A nanobody interface on a bacterial hydrolase

The target was a hydrolase from the Terrabacteria group of bacteria.

Target sequence: MNCSAVVLDLDGTLLNSEKTVSARSFEAVRDCYMRGMKIIFATARPPRAVKALLPEEFIEWGSFIYYNGAYTQCRHTGIDHHDPIEASLTAEVLRYCLDCEPDLDISLEIMDVWLSHKIYPEETLLKVIDRPQVMPVEELMKREATKILYSGKVNPKPLIEKFGTRLNILVTDNGSLVQISSTAASKENALTRLCERLDIPLEHVAAFGDDYNDIGLFQICGWPVAMGNAVHELKSMSKEITDSNDQDGVALVLERLLLEG

Starting nanobody (VHH, 120 residues): EVQVVESGGGLVQPGGSLRLSCAASGFSLSTKVDIVGWYRQAPGNQHERVAIINSEGKTLYPDSVKGRFTISRDNAKNTGYLQMNSLKSEDTAVYYCAAYPSERYFREYWGQGTQVTVSS

Co-folded model of the target and the binder:
């Protein structure tokens, strides 16, 4: 294959189950970068989490698609692009959810800032090693949110019926976490924008992923590679299935690419 | 049964040479997209790629061994080789052979490892 860029999902893909990049994977990514390939990271995670998990070299080399495409940052092209939920729609969602459950643990992410109306016990904050900016609900309702998320008792089915055509609503963690983002936010839309600025045809991009949020990338990239631990749907549409994230599946394919080029 | 078996390790003085062999059985190396590789692991470290070679004979080496180590393969004998010259104490490790057959199954086959010790 003729490959000018690689797009790497993090959890379940580049990161092993220990949430680290193995030495083999680090060296494979480095060799691709040194050959002049563009390294693009695409993740559900916020920037602060990516910085904590990836080697500093990857932060320096890479282009970044955060929050499943709601925020794209690339210092090589100058892209700093945000697809937020409009403030009026943020307010509608918050009002709806809090009318159902006034004590709901609902919060916002706004471009690497966690915002909440709840004051958490110090013991809880130490467990998550993160700290929200606390403000009244009325102030949250004025915000253009990168992501709205909640855990707890609000049933997502009526929420999906009311908002599902205007927002992306994902239910994760066996129903215990609901994550809401703009319909404009997707990994594939962010990648398309980024590759246009990098002057790289999507046909020359290898994409690596493991889960449903990678389907769009697989549909547009020239060489979609599913991890051995990937969901069936992703495997069925891939050009290649590699080993799992715990067996250096990313490195295996990158090493082969380096030999072919 | 599918396996790879390393041989040729041992104790050598700095500046010396060793040749490692990797015998594959239960499958055949092919001319298609397949890879034979050598990896090493020193105590407390993760596996480090030392050399890989594909069916067309293209190779990749990290800077730490480039110019000193040579990987080759003999498909007729189902065997890969690693020639290690100008050995340094930093090369002390367990060396593993890995083979990735041309089939669309996503398994590397790893040997048990052979110890290489470079010590004066």
């Amino acid at each position: 294959m003729n490959c000018s860029a690689v797009v790497l999902d993090l959890d379940g893909t580049l990161l092993n189950s220990e949430k680290t990049v193995s030495a083999r994977s680090f060296e494979a990514v480095r060799d691709c970068y040194m050959r002049g390939m563009k390294i693009i990271f695409a993740t559900a995670r916020p920037p602060r989490a990516v910085k904590a998990l990836l080697p500093e070299e990857f932060i320096e080399w890479g282009s970044f698609i955060y929050y499943n495409g709601a925020y794209t940052q690339c210092r090589h092209t100058g892209i700093d692009h945000h697809d937020p939920i409009e403030a009026s729609l943020t307010a509608e969602v918050l009002r709806y959810c809090l009318d159902c459950e006034p004590d709901l643990d609902i919060s916002l992410e706004i471009m690497d800032v966690w915002l909440s109306h709840k004051i958490y016990p110090e013991e809880t904050l130490l467990k998550v090693i993160d700290r929200p900016q606390v403000m009244p609900v009325e102030e949250l309702m004025k915000r253009e949110a990168t992501k709205i998320l909640y855990s707890g008792k609000v049933n997502p089915k009526p929420l999906i019926e009311k908002f599902g055509t205007r927002l992306n609503i994902l239910v994760t963690d066996n129903g215990s976490l609901v994550q809401i983002s703009s319909t404009a936010a997707s990994k594939e839309n962010a990648l398309t924008r980024l590759c246009e600025r990098l002057d790289i045809p999507l046909e020359h991009v290898a994409a690596f992923g493991d889960d449903y949020n990678d389907i769009g990338l697989f549909q547009i990239c020239g060489w979609p590679v599913a991890m051995g631990n990937a969901v069936h749907e992703l495997k069925s549409m891939s050009k290649e299935i590699t080993d799992s994230n715990d067996q250096d599946g990313v490195a295996l394919v990158l090493e082969r690419l380096l030999l072919e080029g | 049964e599918v396996q790879v078996v390393e041989s040729g390790g041992g104790l050598v003085q700095p500046g010396g040479s060793l040749r490692l062999s990797c015998a594959a059985s239960g499958f055949s190396l092919s001319t298609k997209v397949d890879i034979v590789g050598w990896y090493r692991q020193a105590p407390g470290n993760q596996h480090e790629r030392v050399a890989i070679i594909n069916s067309e004979g293209k190779t990749l080496y990290p800077d730490s061994v480039k110019g000193r180590f040579t990987i080759s393969r003999d498909n007729a004998k189902n065997t890969g080789y690693l020639q290690m010259n100008s050995l340094k104490s930093e090369d002390t490790a367990v060396y593993y052979c890995a083979a990735y057959p041309s089939e669309r199954y996503f398994r590397e086959y790893w040997g048990q490892g052979t110890q290489v010790t470079v010590s004066s």

The site comprised a helix near the target's N-terminus, carrying Arg24 and Asp31, the C-terminal helix around Leu252 to Leu259, and a neighboring loop containing Ile241. Residues are numbered sequentially along each chain, not by an antibody scheme. All structures and outcomes described here were computed, and none was measured.

1. The first step was K58R+F106V. In the starting design, which served as the first template, Lys58 of CDR2 rested against target Leu259, and Phe106 of CDR3 lay on target Ile241 and Thr242. When the pair was modeled, the complex was about as stable as before, and the template was kept. Arg58 retained the Leu259 contact and hydrogen-bonded to the target backbone at Leu259 and Glu260, while Val106 made no consistent contact. A gain at one position may have offset a loss at the other.

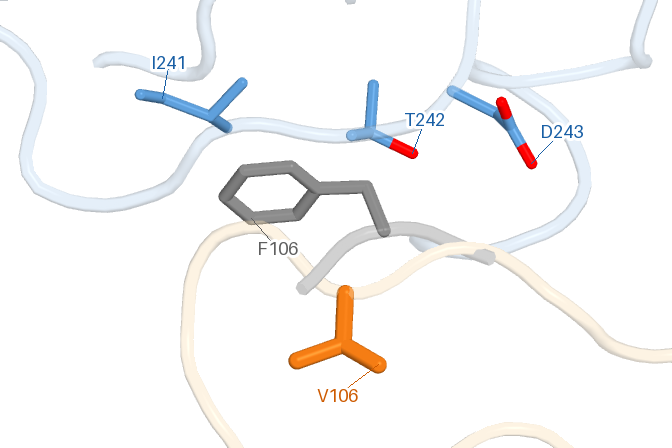
F106V beside target Ile241, Thr242 and Asp243, with the old side chain gray, the new one orange and target residues blue. Only one of the repeated predictions is pictured each time, with dashes for its possible hydrogen bonds; the text goes by what most predictions agree on, which may be fewer bonds.

2. F106R replaced the same ring on the target loop with a long, positively charged side chain. The predicted binding outcome was a gain, and the variant became the template. Arg106 formed a salt bridge with target Glu240 and a main-chain hydrogen bond with Ile241, although it also came near the like charge of Arg256. Binder Arg104 now bonded to the target backbone at Lys235, Ser238 and Ile241. The new charge pair probably helped settle this whole stretch of CDR3 against the loop.

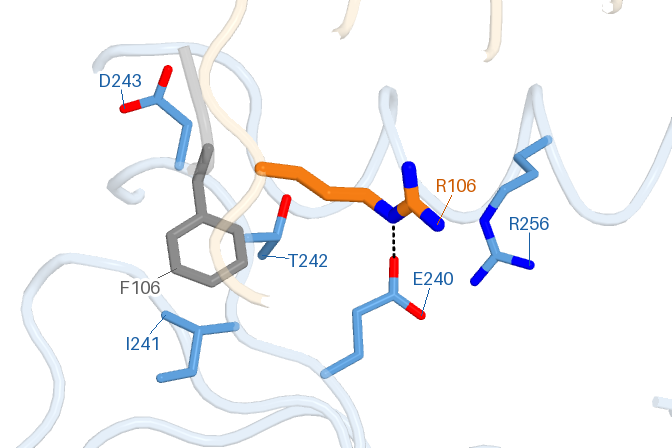
F106R with target Glu240, Ile241, Thr242, Asp243 and Arg256.

3. R106E reversed the charge of the residue now paired with target Glu240. The modeled interaction suffered badly, and Arg106 stayed. The nanobody could no longer be placed reliably, so there were no new contacts to read. Repulsion from Glu240 was the likely cause, and the nearby target Arg256 evidently did not compensate.

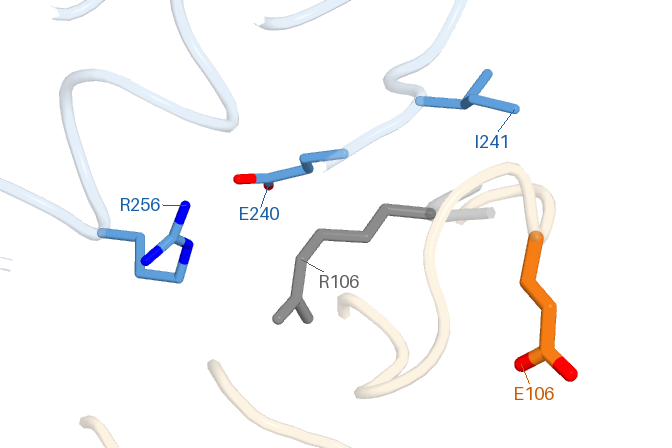
R106E superposed on the template's pose, with target Glu240, Ile241 and Arg256.

4. I52T+E108D shortened two side chains. Ile52 in CDR2 had packed against target Glu255 and Leu259, while Glu108 in CDR3 had a salt bridge with target Arg24, a backbone hydrogen bond to Asp243 and a contact with Leu252. In the prediction the complex was severely destabilized, and the pair was dropped. No dependable pose emerged. Threonine may have offered too little nonpolar surface, or aspartate too little reach, but this step could not separate the two.

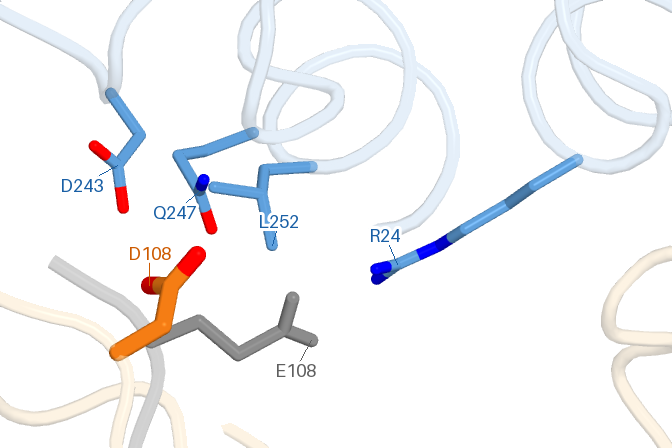
E108D overlaid on the template's pose, with target Arg24, Asp243, Gln247 and Leu252.

5. R104N changed the CDR3 arginine that hydrogen-bonded to the target backbone at Lys235, Ser238 and Ile241. Against the template, the computed result was a loss, so Arg104 was retained. Asn104 found no lasting partner, and binder Arg106 also lost its hold on target Glu240 and Ile241. Asparagine was probably too short to reach the backbone carbonyls, and the two arginines appeared to support each other.

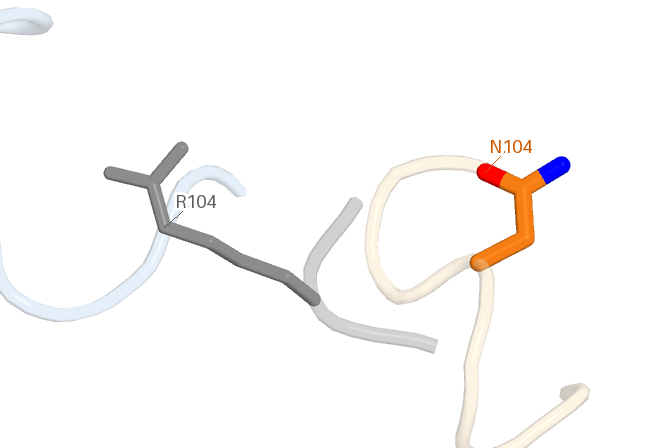
R104N, with the template laid onto the variant's pose and no target residue near enough to draw.

6. I35Y put an aromatic ring in CDR1, where Ile35 had leaned on target Arg256 and Leu259. Predicted binding suffered, and the template stood. Tyr35 kept both contacts and added hydrogen bonds to target Arg24, Glu255 and the backbone of Leu252, so the contacts alone did not explain the result. One possibility was crowding around Arg24 and Glu255, which binder Tyr39 already engaged.

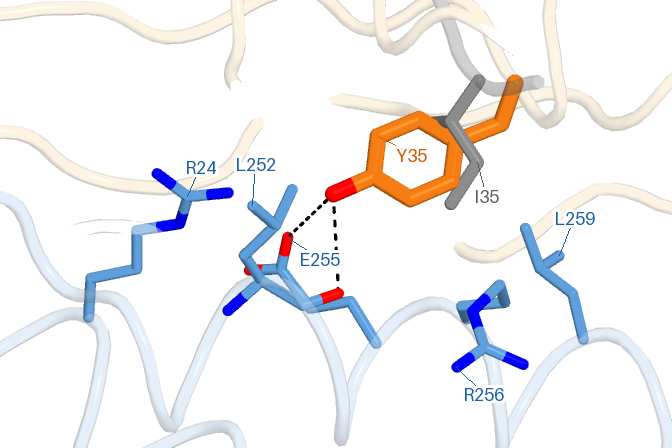
I35Y among target Arg24, Leu252, Glu255, Arg256 and Leu259.

7. E108Y exchanged the glutamate paired with target Arg24, and touching Asp243 and Leu252, for a bulky neutral residue. The modeled complex was strongly destabilized, and the mutation was set aside. Tyr108 stayed on Leu252 and hydrogen-bonded to its backbone and to target Arg256, but the nanobody shifted. Despite some new packing elsewhere, binder Tyr39 lost its bonds to target Arg24 and Glu255, and binder Ile35 left Leu259. The ring apparently could not fit without disturbing the surrounding polar network.

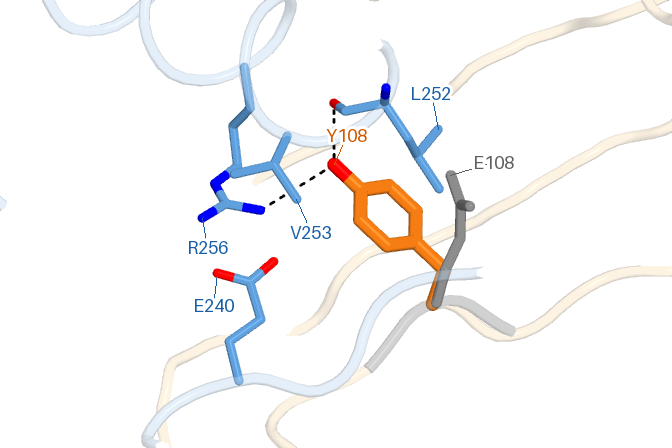
E108Y, with the template laid onto the variant's pose, near target Glu240, Leu252, Val253 and Arg256.

8. I52R+R106E introduced a charge where Ile52 met target Glu255 and Leu259, and again reversed the one facing target Glu240. The expected effect on binding was a large loss, and neither mutation was kept. The pose was too uncertain to interpret. Because R106E alone had already been very damaging, this step said little about Arg52.

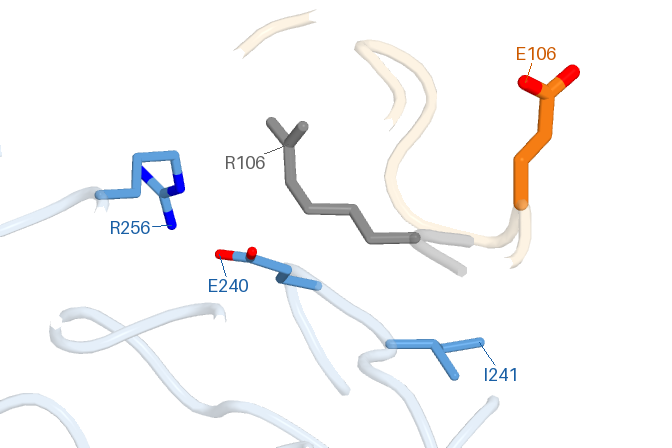
R106E from the double mutant, superposed on the template's pose, with target Glu240, Ile241 and Arg256.

9. Y105G removed the side chain between the two CDR3 arginines, a tyrosine that had rested on target Ile241. The interaction was predicted to weaken, leaving the template unchanged. Gly105 only grazed Ile241, and binder Arg104 lost its hydrogen bonds to the target backbone. Reduced packing and the added flexibility of glycine could both have loosened this segment.

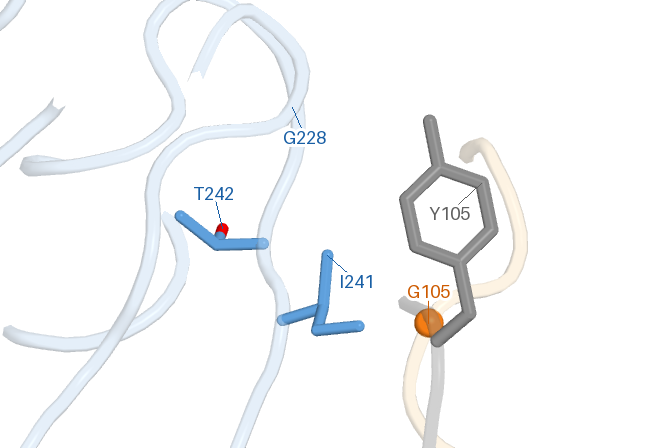
Y105G near target Gly228, Ile241 and Thr242.

10. V33G+Y105V placed a branched aliphatic residue at that same Ile241 contact and trimmed Val33 in CDR1, which had no persistent contact with the target. When these were modeled, the complex was stabilized, and both passed into the template. Val105 still packed against Ile241, Gly33 remained without a partner, and framework Asp63 gained a salt bridge with target Arg30. An aromatic ring thus seemed unnecessary at 105. Valine may have favored an extended backbone there, but the gain could not be assigned to either mutation alone.

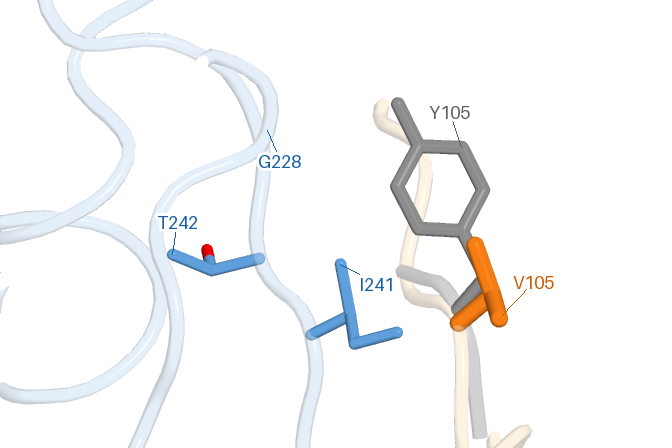
Y105V near target Gly228, Ile241 and Thr242.

11. R104W substituted an indole for the guanidinium group that reached the target backbone at Lys235 and Ser238. Relative to the new template, the prediction was a heavy loss, and Arg104 stayed. Trp104 merely lay against target Glu240, while binder Val105 and Arg106 lost their contacts with Ile241. Together with R104N, this suggested that neither bulk nor polarity sufficed, and that the position needed arginine's combination of reach and hydrogen-bond donors.

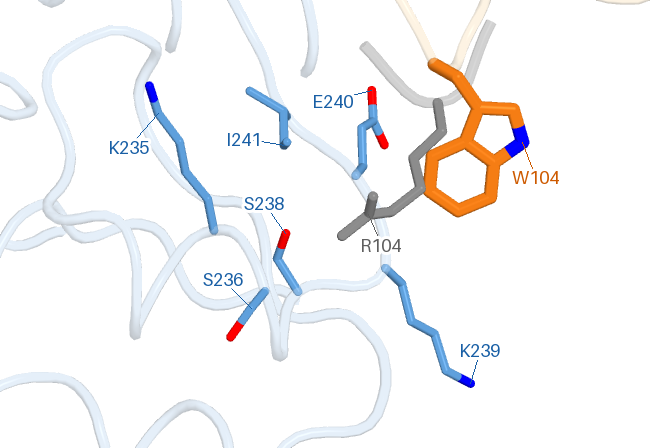
R104W with target Lys235, Ser236 and Ser238 through Ile241.

12. L60W+R106I enlarged Leu60 of CDR2, which touched target Leu258, and replaced the arginine that paired with target Glu240 and contacted Ile241 and Arg256. The computed interaction suffered greatly, and the pair was discarded. No reliable arrangement of the complex was found. Losing the salt bridge was a plausible cause, given the earlier variants at 106, though the tryptophan might also have been too large.

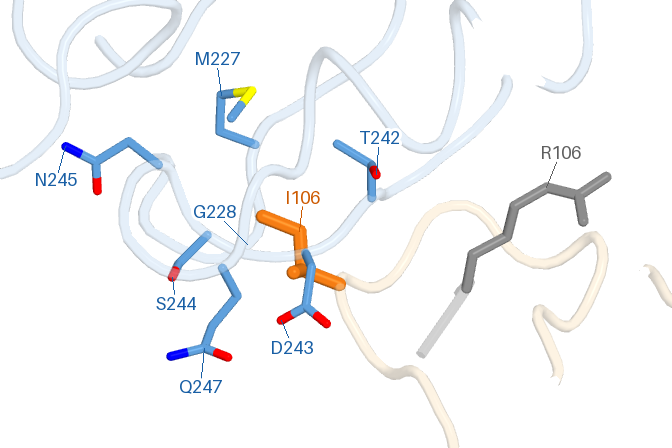
R106I overlaid on the template's pose, with target residues including Met227, Thr242, Asp243 and Gln247.

13. I52F changed only the isoleucine seated against target Glu255 and Leu259, keeping it hydrophobic. In the model the complex was sharply destabilized, so Ile52 remained. The variant had no trustworthy pose from which to read contacts. Shape probably mattered here, with a rigid ring fitting poorly into a space against the helix that suited isoleucine.

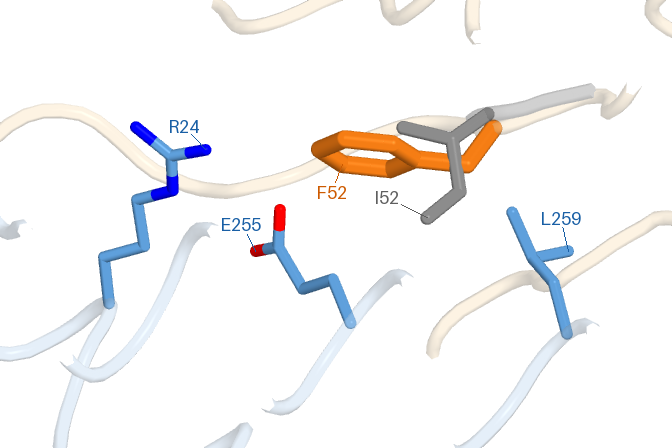
I52F superposed on the template's pose, with target Arg24, Glu255 and Leu259.

14. E108Q neutralized the glutamate that formed a salt bridge with target Arg24 and touched Leu252, without altering its length. The predicted outcome was a gain, and the variant became the template. Gln108 kept the Leu252 contact and hydrogen-bonded to target Arg24, Asp243 and the backbone of Gln247, while binder Arg104 added packing against target Lys239. An amide both donates and accepts hydrogen bonds, which probably suited a position between an arginine and an aspartate better than a carboxylate did.

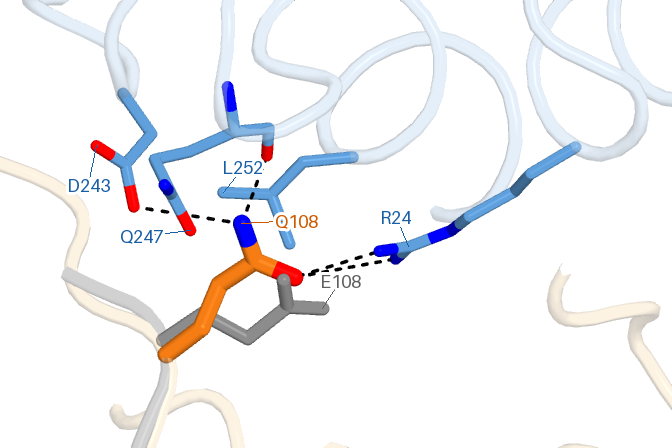
E108Q with target Arg24, Asp243, Gln247 and Leu252.

The best design overall carried V33G+Y105V+F106R+E108Q. It was predicted to bind far better than the start, and its interface was modeled with confidence.

Final sequence: EVQVVESGGGLVQPGGSLRLSCAASGFSLSTKGDIVGWYRQAPGNQHERVAIINSEGKTLYPDSVKGRFTISRDNAKNTGYLQMNSLKSEDTAVYYCAAYPSERVRRQYWGQGTQVTVSS

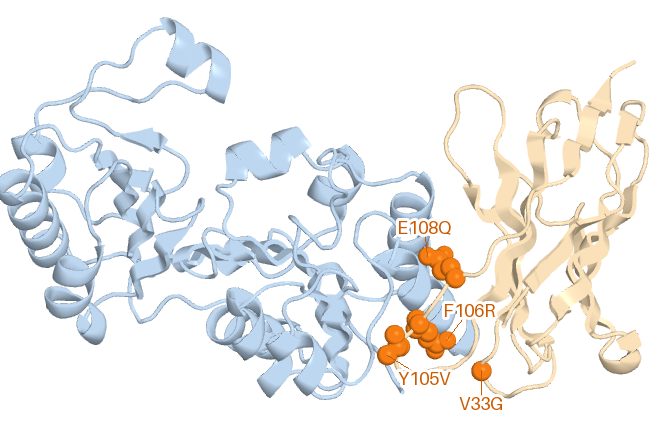
The final complex, with the target pale blue, the nanobody pale orange and the side chains that differ from the start as orange spheres.

The predictions favored a binder whose CDR3 lay closely along the target loop. That meant arginine at 104 to reach the target backbone, a side chain such as valine at 105 to cover Ile241, and arginine at 106 to pair with Glu240. At binder position 108 they preferred glutamine, bridging target Arg24 and Asp243. Against the C-terminal helix, isoleucine fared best among the residues tried at binder positions 35 and 52, with Asn54, Lys58, Leu60 and Tyr100 supplying further packing. Framework Tyr39, Gln46, Arg49 and Asp63 made polar contacts with the two helices, though their importance was not tested by mutation. The changes to avoid, according to the models, were aromatic rings at 35, 52, 104 or 108, a short side chain at 104, glycine at 105 and a negative charge at 106.